Antibody substitutions against the UPF0213 protein SSA_0709

The site on the bacterial UPF0213 protein SSA_0709 poses a problem of mixed chemistry. Helices rich in lysine and arginine lie beside strands and loops bearing acidic, aromatic and aliphatic groups, and a binder must compensate for the water it strips from the polar ones. All structures and binding outcomes here are computed, not measured.

Target sequence: MENKAYMYVLECGDGSLYTGYTTDVQARLKKHQAGKGAKYTRARLPVTLLYQEEHPSKPAAMSAEALFKKKTRQAKLAYIKERTQNA

Starting antibody Fv: VH: QVQLQQSGPRLVRPSQTLSLTCAISGDSVSKDFAQWSWIRQSPSRGLEWLGRTRFKGLWENKYAVSVESRITVNPDTSRNQFTLQLNSVTPEDTALYYCARLLIVDEDNDEDGYWGQGTLVTVSS VL: QSALTQPASVSGSPGQSITISCTGTSSDVRGMEVVHWYQQHPDKAPKVLLYEVSKRPSGVSSRFSGSKSGNTASLTISGLQAEDQADYHCQSFIRSRGFVFGGGTKLTVL

Backbone model:
């Protein structure tokens, strides 16, 4: 399954949201939970996976991540709710 | 604008339950992921976060370890408010109590916090 | 004891700069990455002054600035004014405790 990638969203221990992209969500989540993911999430453990979406390529997932990061917190949560309820 | 208005008794006897209410205007208590907190302030302890309730598909609560055996924070969606109940109070629970929606800062955005006006509660015979 | 240590009091004269420190006292407060500062005038609720170490909300004067080094975050007030006389609190997050506040610092403007 080379070339598929994911945009994903974590909820941090303080309730904040973190957005990233990866080719393997479960492996990336384990790195975050171990404090080996990102500086932002390491300071705010524990983290849980809130949302993920598949994209056909790494550039597509990166583009989706960039667009999602421009959203307000309310818009991010609405986006996630819409896609988890309809999917 | 979001406003938080507190109400409740100012005097509570030892061993009784302290109960306070926080009414919300300008937003909903059931707003997804919003954390509705109680914080207290005393000269000896400063500001002390006690706990919060939030809606995330279900209502979820988190409490400070120091009070978790005695505290309950409940939403009331019909009145758009949330409450604090602190059981078995002692004079050490005398404090200025605040309700708040604490600031949450996502990686990429900021979002304002809001505080109630405060209620001084004295626990005394 | 608080996981965050602040001096109990600080004083300065109008026009001076002063700094209030907030130091994490355990390994649980790593690098002071999550630090917010609150200003509290008498008989008022705390108000966010700075968040995420150094970011200012709309309407907060540029006289207020923040920084961190190691386990210590610092609030600096330049051009001190009488209205700056207040209590100042730092706040962080700790995995095992949740939200935590420093003991507070009373700033007196002489």
């Amino acid at each position: 399954m080379e070339n598929k990638a994911y945009m994903y969203v974590l909820e941090c221990g303080d309730g904040s949201l973190y957005t990233g992209y990866t080719t393997d969500v479960q492996a990336r989540l384990k790195k975050h939970q171990a404090g080996k993911g990102a500086k932002y999430t390491r300071a705010r453990l524990p983290v849980t996976l809130l949302y993920q979406e598949e994209h056909p390529s790494k550039p597509a997932a990166m583009s989706a991540e960039a667009l999602f990061k421009k959203k307000t917190r309310q818009a991010k949560l609405a986006y996630i709710k819409e896609r988890t309820q309809n999917a | 604008q979001v406003q938080l208005q507190q109400s409740g008794p100012r005097l509570v006897r030892p061993s009784q339950t302290l109960s306070l209410t926080c009414a919300i205007s300008g937003d909903s208590v059931s707003k997804d992921f919003a954390q509705w907190s109680w914080i207290r302030q005393s000269p000896s302890r400063g500001l002390e976060w006690l706990g919060r309730t939030r809606f995330k598909g279900l209502w979820e609560n988190k409490y400070a370890v120091s009070v978790e055996s005695r505290i309950t924070v409940n939403p009331d969606t019909s009145r758009n408010q949330f409450t604090l109940q602190l059981n078995s109070v002692t004079p050490e629970d005398t404090a200025l109590y605040y309700c708040a929606r604490l600031l949450i800062v996502d990686e990429d955005n900021d979002e304002d916090g809001y505080w109630g006006q405060g209620t001084l509660v004295t626990v005394s015979s | 004891q608080s996981a965050l240590t602040q001096p109990a009091s600080v004083s300065g004269s109008p026009g001076q700069s002063i700094t209030i420190s907030c130091t994490g006292t355990s390994s649980d407060v790593r690098g002071m990455e999550v630090v917010h500062w609150y200003q509290q005038h008498p008989d008022k609720a705390p108000k966010v002054l700075l968040y995420e170490v150094s970011k200012r909300p709309s309407g907060v004067s540029s006289r207020f600035s923040g920084s961190k080094s190691g386990n210590t975050a610092s609030l600096t007030i330049s051009g001190l004014q009488a209205e700056d006389q207040a209590d100042y609190h730092c706040q962080s997050f700790i995995r095992s405790r949740g939200f935590v506040f420093g003991g507070g610092t009373k700033l007196t403007v002489l």

Numbering is sequential along each chain. Binder residues are marked heavy or light, and unmarked residues are the target's. Each variant is built on and compared with the reference, the best design so far, and its substitutions are kept only if it becomes the new reference.

1. With heavy N109F and light F93L, predicted binding is much weaker. In CDR-H3, phenylalanine loses the asparagine's hydrogen bond to the K71 backbone and its contact with T72, while heavy E107 lets go of the L17 to T19 strand. The CDR-L3 leucine still meets G13, D14 and R44, so the heavy loop seems the likelier cause.

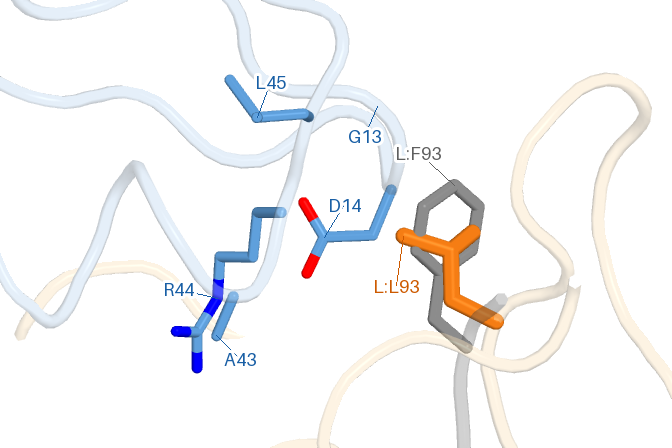
Light F93L near G13, D14 and R44, with the old side chain gray, the new one orange and target residues blue. Throughout, dashed lines are the polar contacts of just the one model drawn; the description keeps to bonds found in a majority of the models.

2. Heavy F33L with light F93E is computed to be highly unfavorable. The heavy ring lay against E11, L50 and L77, and the light ring against G13, D14 and R44. A carboxylate beside D14 could be repelled, but the variant has no reliable pose to check this against.

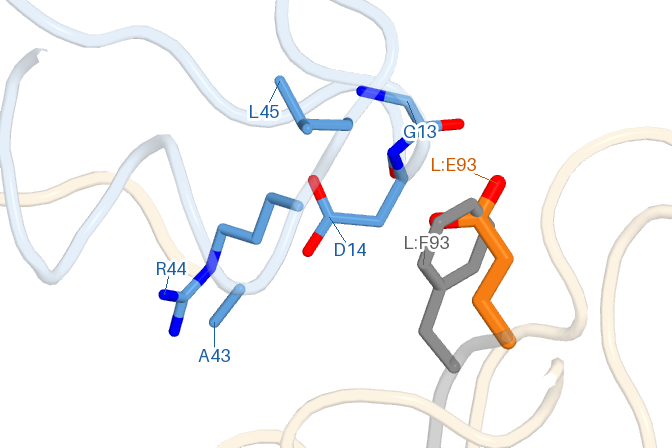
Light F93E near G13, D14 and R44.

3. Heavy V105P and light R30G make computed binding go down. Proline loses the valine's backbone hydrogen bond to Y40, perhaps because it lacks an amide hydrogen and constrains CDR-H3. The CDR-L1 arginine had no stable partner, and glycine only grazes A43.

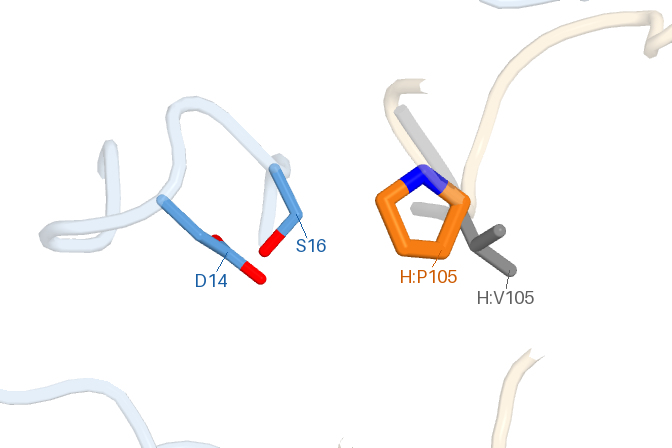
Heavy V105P with D14 and S16.

4. The variant carrying heavy F33M and light V34T is expected to be a stronger binder and becomes the reference. In CDR-H1, methionine keeps E11 and L77 but gives up L50, while in CDR-L1 threonine adds A43 to the existing R44 contact. Heavy D32 also settles against L77. A flexible side chain and a small polar one may suit these partly charged patches, though neither can be credited alone.

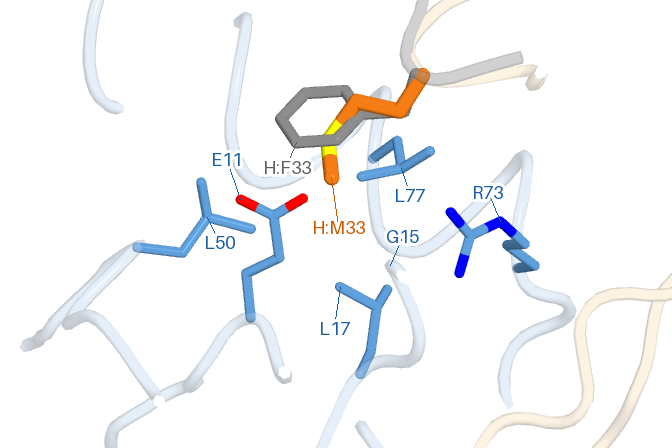
Heavy F33M among E11, L50, R73 and L77.

5. Heavy I104R plus light R95G is inferior by the score. Isoleucine rested on S16 and R73, whereas arginine brings a positive charge beside R73, and heavy E111 loses its salt bridge there. Repulsion is plausible, although the CDR-L3 glycine also gives up most of the contact with L45.

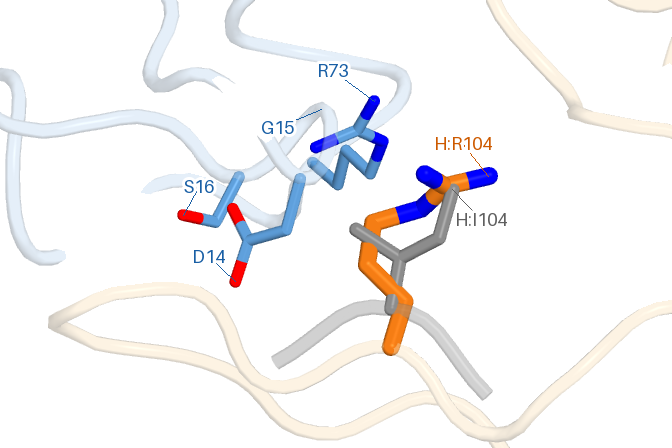
Heavy I104R beside S16 and R73.

6. After heavy K56D and heavy V105I, predicted binding is weaker. Isoleucine preserves the backbone bond to Y40, so suspicion falls on CDR-H2, where the lysine's salt bridge with E11 gives way to two neighboring negative charges.

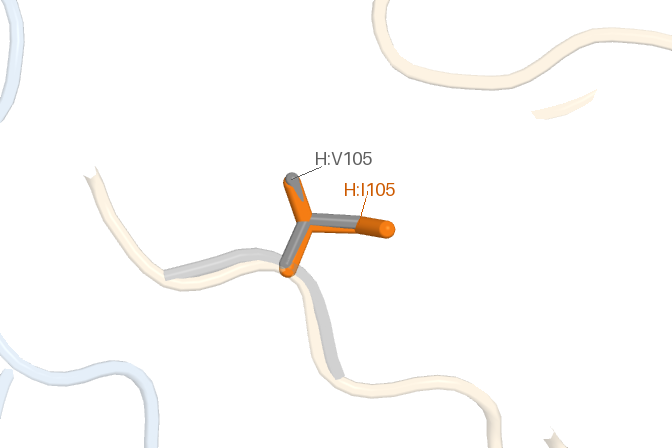
A close-up of heavy V105I.

7. Heavy D32I and heavy E107V send computed binding sharply down. The glutamate bonded to the backbones of L17 and T19, lay against Y18 and Y40, and paired with K69. Valine holds none of these, probably because this polar spot needs a hydrogen-bond acceptor. Heavy D108 and heavy N109 lose bonds too, and the CDR-H1 isoleucine scarcely reaches L77, which aspartate contacted.

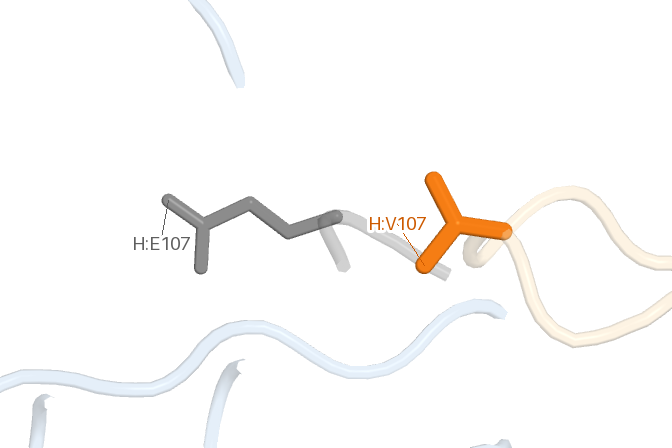
Heavy E107V, with the old binder laid onto the new pose.

8. Heavy E107D with heavy N109G leaves predicted binding about the same, so neither is kept. Aspartate reproduces the glutamate's contacts despite being shorter. Glycine drops those with K71 and T72, suggesting that they are dispensable or that aspartate offsets their loss.

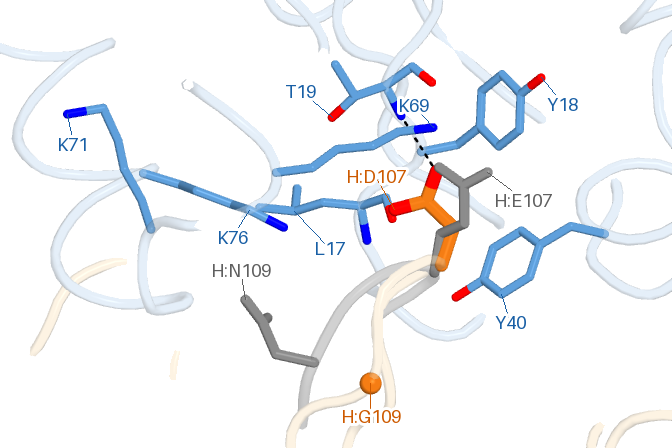
Heavy E107D and heavy N109G with L17, T19, Y40, K69 and K71.

9. Combining heavy E107S with light E52W is computed to be unfavorable. Serine, short and uncharged, loses the strand bonds and the K69 salt bridge. In CDR-L2, tryptophan trades a salt bridge with R44 for contact with Y40. Either missing carboxylate could be responsible.

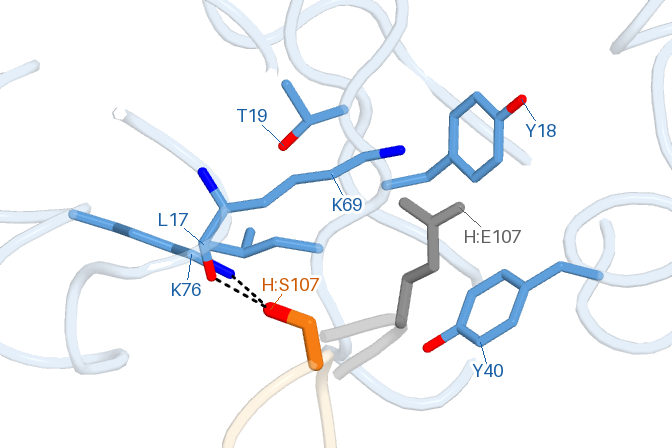
Heavy E107S near L17, T19, Y40 and K69.

10. With heavy E107D and heavy D110S, computed binding goes up, and this variant becomes the reference. The new aspartate retains the strand and Y40 contacts, though not the K69 salt bridge. Variant 8 also carried it without a gain, which hints at a role for serine but does not isolate one. Heavy position 110 has no lasting target contact before or after, so the contacts leave the gain unexplained.

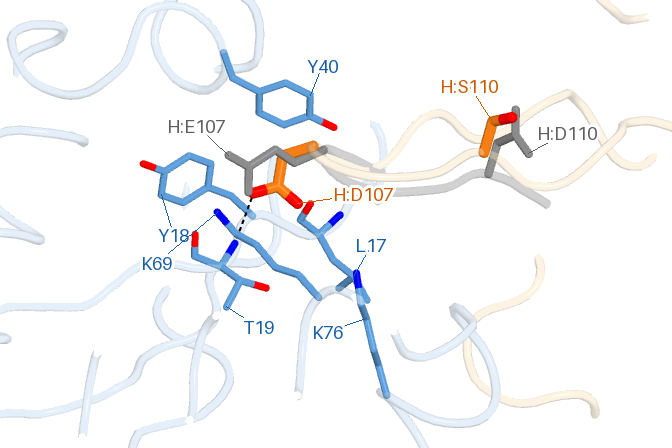
Heavy E107D and heavy D110S with L17, Y18, T19 and Y40.

11. Heavy R54G together with heavy D106P is far inferior by the score. Glycine removes a CDR-H2 salt bridge to E11, and proline removes both the R73 salt bridge and a hydrogen bond to the L17 backbone. The residues flanking the proline also lose backbone bonds, suggesting a distorted CDR-H3.

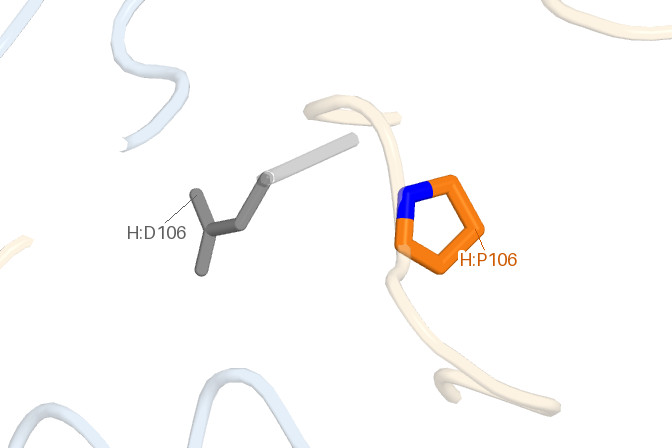
Heavy D106P, with the old binder overlaid on the new pose.

12. Heavy D107V and light R30L are expected to give a weaker binder. Valine again fails to hold the strand or Y40, and heavy D106 loses its bond to L17. Leucine keeps the arginine's contact with R42 and adds A43, apparently too little to compensate.

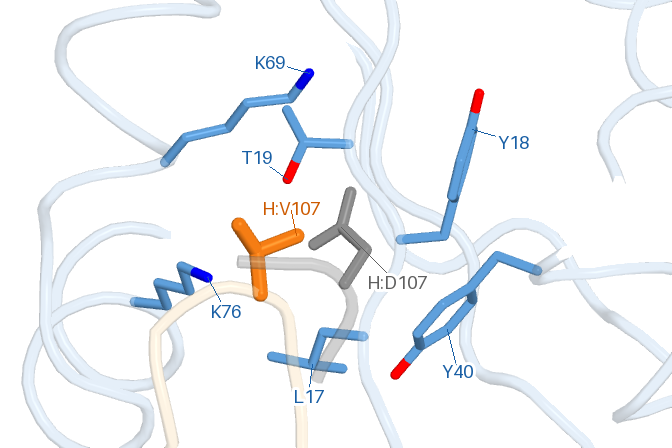
Heavy D107V near L17, Y18, T19 and Y40.

13. For heavy K31N with heavy D32M, predicted binding is far weaker. These CDR-H1 positions lose a glancing contact with Q74 and packing against L77, respectively. Heavy M33 also leaves E11, and heavy D108 loses its K76 salt bridge. The direct losses seem small for such a drop, so a wider shift may contribute.

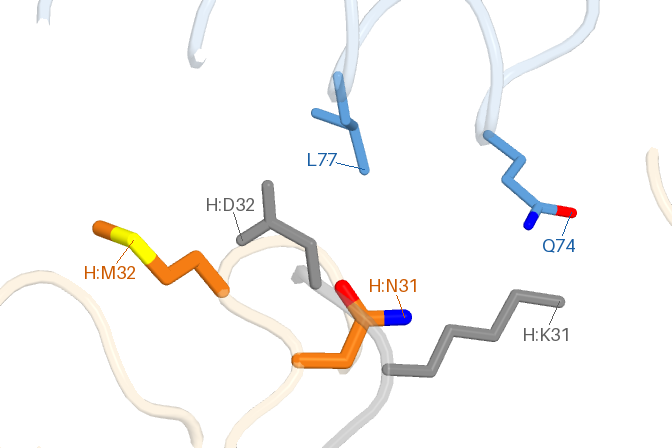
Heavy K31N and heavy D32M beside Q74 and L77.

14. Heavy R54H with light T34W is computed to be roughly neutral and is not carried forward. Histidine gives up the E11 salt bridge, while tryptophan stays against R44 and adds a hydrogen bond to D14. The effects may cancel, or both may be small.

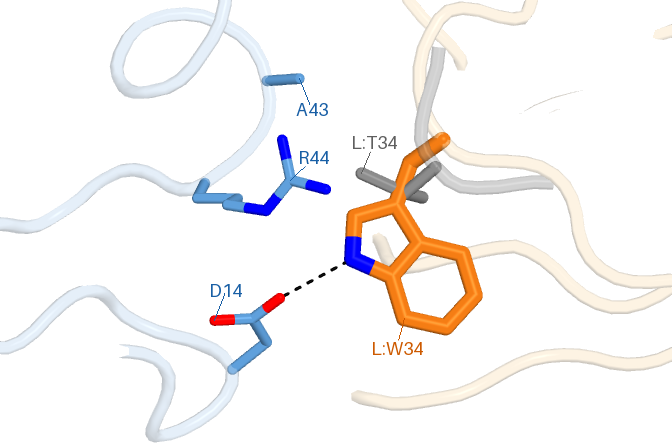
Light T34W with D14, A43 and R44.

15. Heavy R54Q and heavy E111D leave computed binding essentially unchanged, and the reference stands. Glutamine only brushes E11, and aspartate lies against R73 as glutamate did. Together with variant 14, this suggests that the heavy R54 salt bridge is expendable and that proline was the larger problem in variant 11.

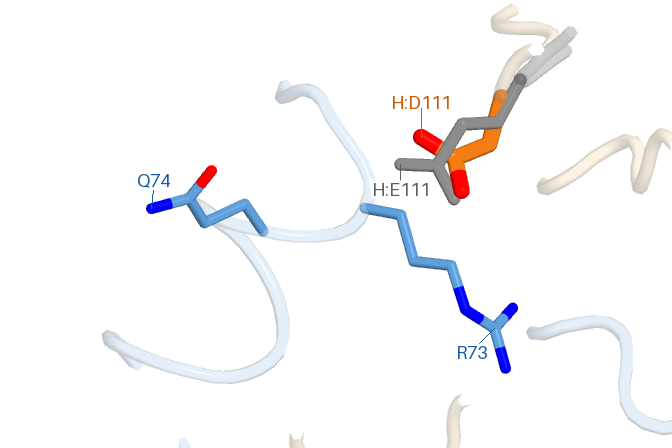
Heavy E111D beside R73 and Q74.

16. The pair heavy D106R and heavy D108G is computed to be strongly unfavorable. Salt bridges to R73 and K76 disappear, as does a hydrogen bond to L17, and heavy D107 loses its hold on L17 and Y40. Removing two acids and adding a cation probably suits this basic surface poorly.

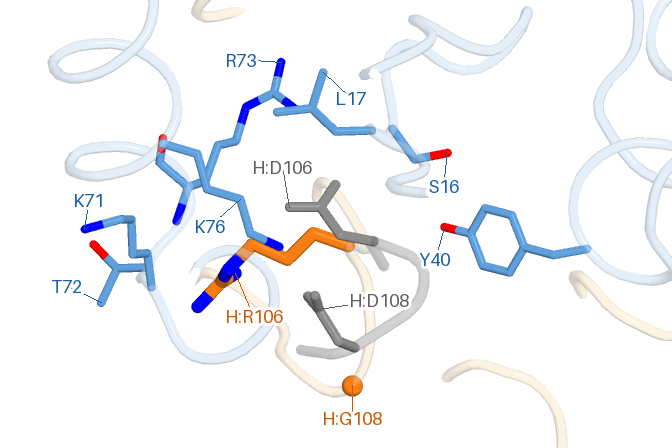
Heavy D106R and heavy D108G among L17, Y40, R73 and K76.

17. With heavy E111P and light G31A, computed binding goes down. Proline loses the glutamate's contact with R73, and heavy D107 comes off the strand, consistent with a reshaped CDR-H3. The CDR-L1 alanine forfeits only a faint contact with A43.

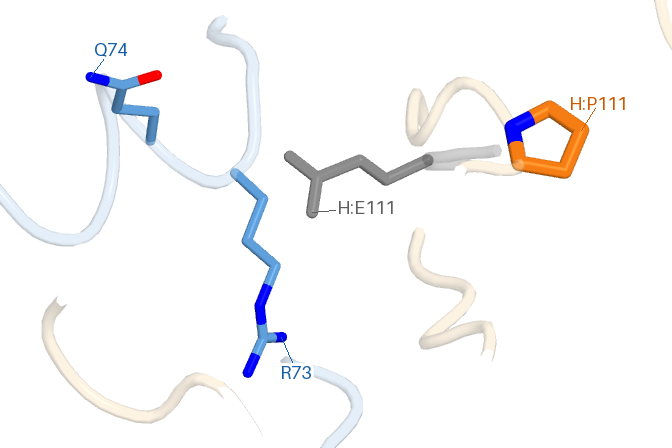
Heavy E111P near R73 and Q74.

18. Heavy N109R with light E33D is superior by the score and becomes the reference. Arginine bonds to the backbone of K70 instead of K71 and lies along T72, while heavy D107 gains a hydrogen bond to T19 and leaves Y40. The shorter CDR-L1 acid loses its K39 salt bridge, so arginine's reach seems the likelier benefit, although it is not tested alone.

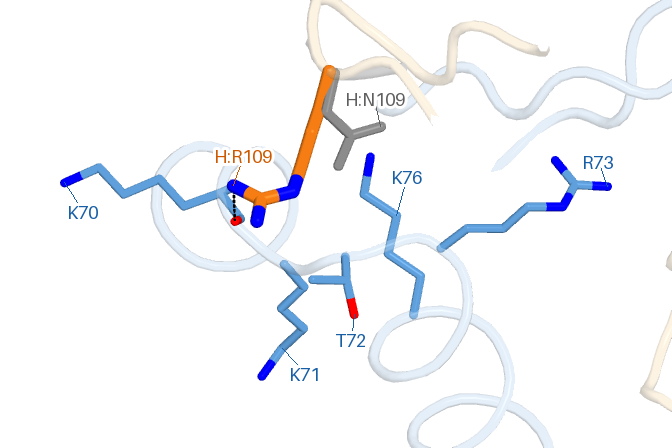
Heavy N109R with K70, K71 and T72.

Variant 18 is the best design overall, with a confidently modelled interface and predicted binding far stronger than at the start. It carries heavy F33M, heavy E107D, heavy N109R, heavy D110S, light E33D and light V34T.

Final sequence: VH: QVQLQQSGPRLVRPSQTLSLTCAISGDSVSKDMAQWSWIRQSPSRGLEWLGRTRFKGLWENKYAVSVESRITVNPDTSRNQFTLQLNSVTPEDTALYYCARLLIVDDDRSEDGYWGQGTLVTVSS VL: QSALTQPASVSGSPGQSITISCTGTSSDVRGMDTVHWYQQHPDKAPKVLLYEVSKRPSGVSSRFSGSKSGNTASLTISGLQAEDQADYHCQSFIRSRGFVFGGGTKLTVL

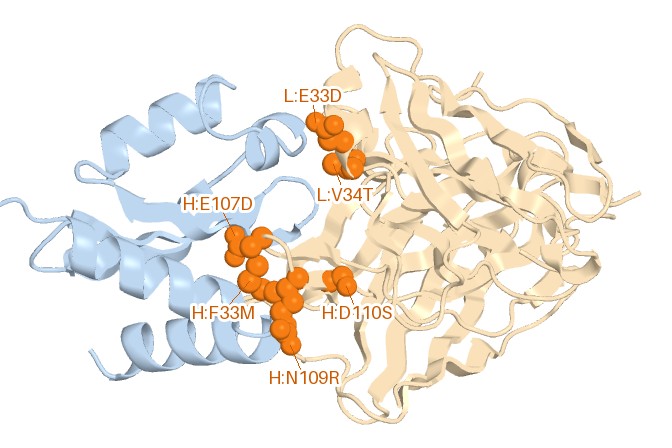
The whole final complex, with the target pale blue, the binder pale orange and side chains that differ from the start as orange spheres.

The predictions favor a CDR-H3 that bonds to the target's L17 to T19 strand and offers acids to the basic helix nearby. That means aspartate at heavy 106 facing R73, and aspartate or glutamate at heavy 107. Around them, the favored pattern is a nonpolar heavy 104, an acid at heavy 111 and arginine at heavy 109 reaching the target's backbone. Support comes from methionine at heavy 33 against L77, lysine at heavy 56 paired with E11, and threonine at light 34 and phenylalanine at light 93 against R44. Heavy 54 appears more tolerant.

Because the substitutions come in pairs, advice on single positions is inferred. The predictions argue against proline at heavy 105, 106 or 111, against losing the acid at heavy 32, 106 or 107, and against placing a new positive charge beside R73 or a negative one beside E11.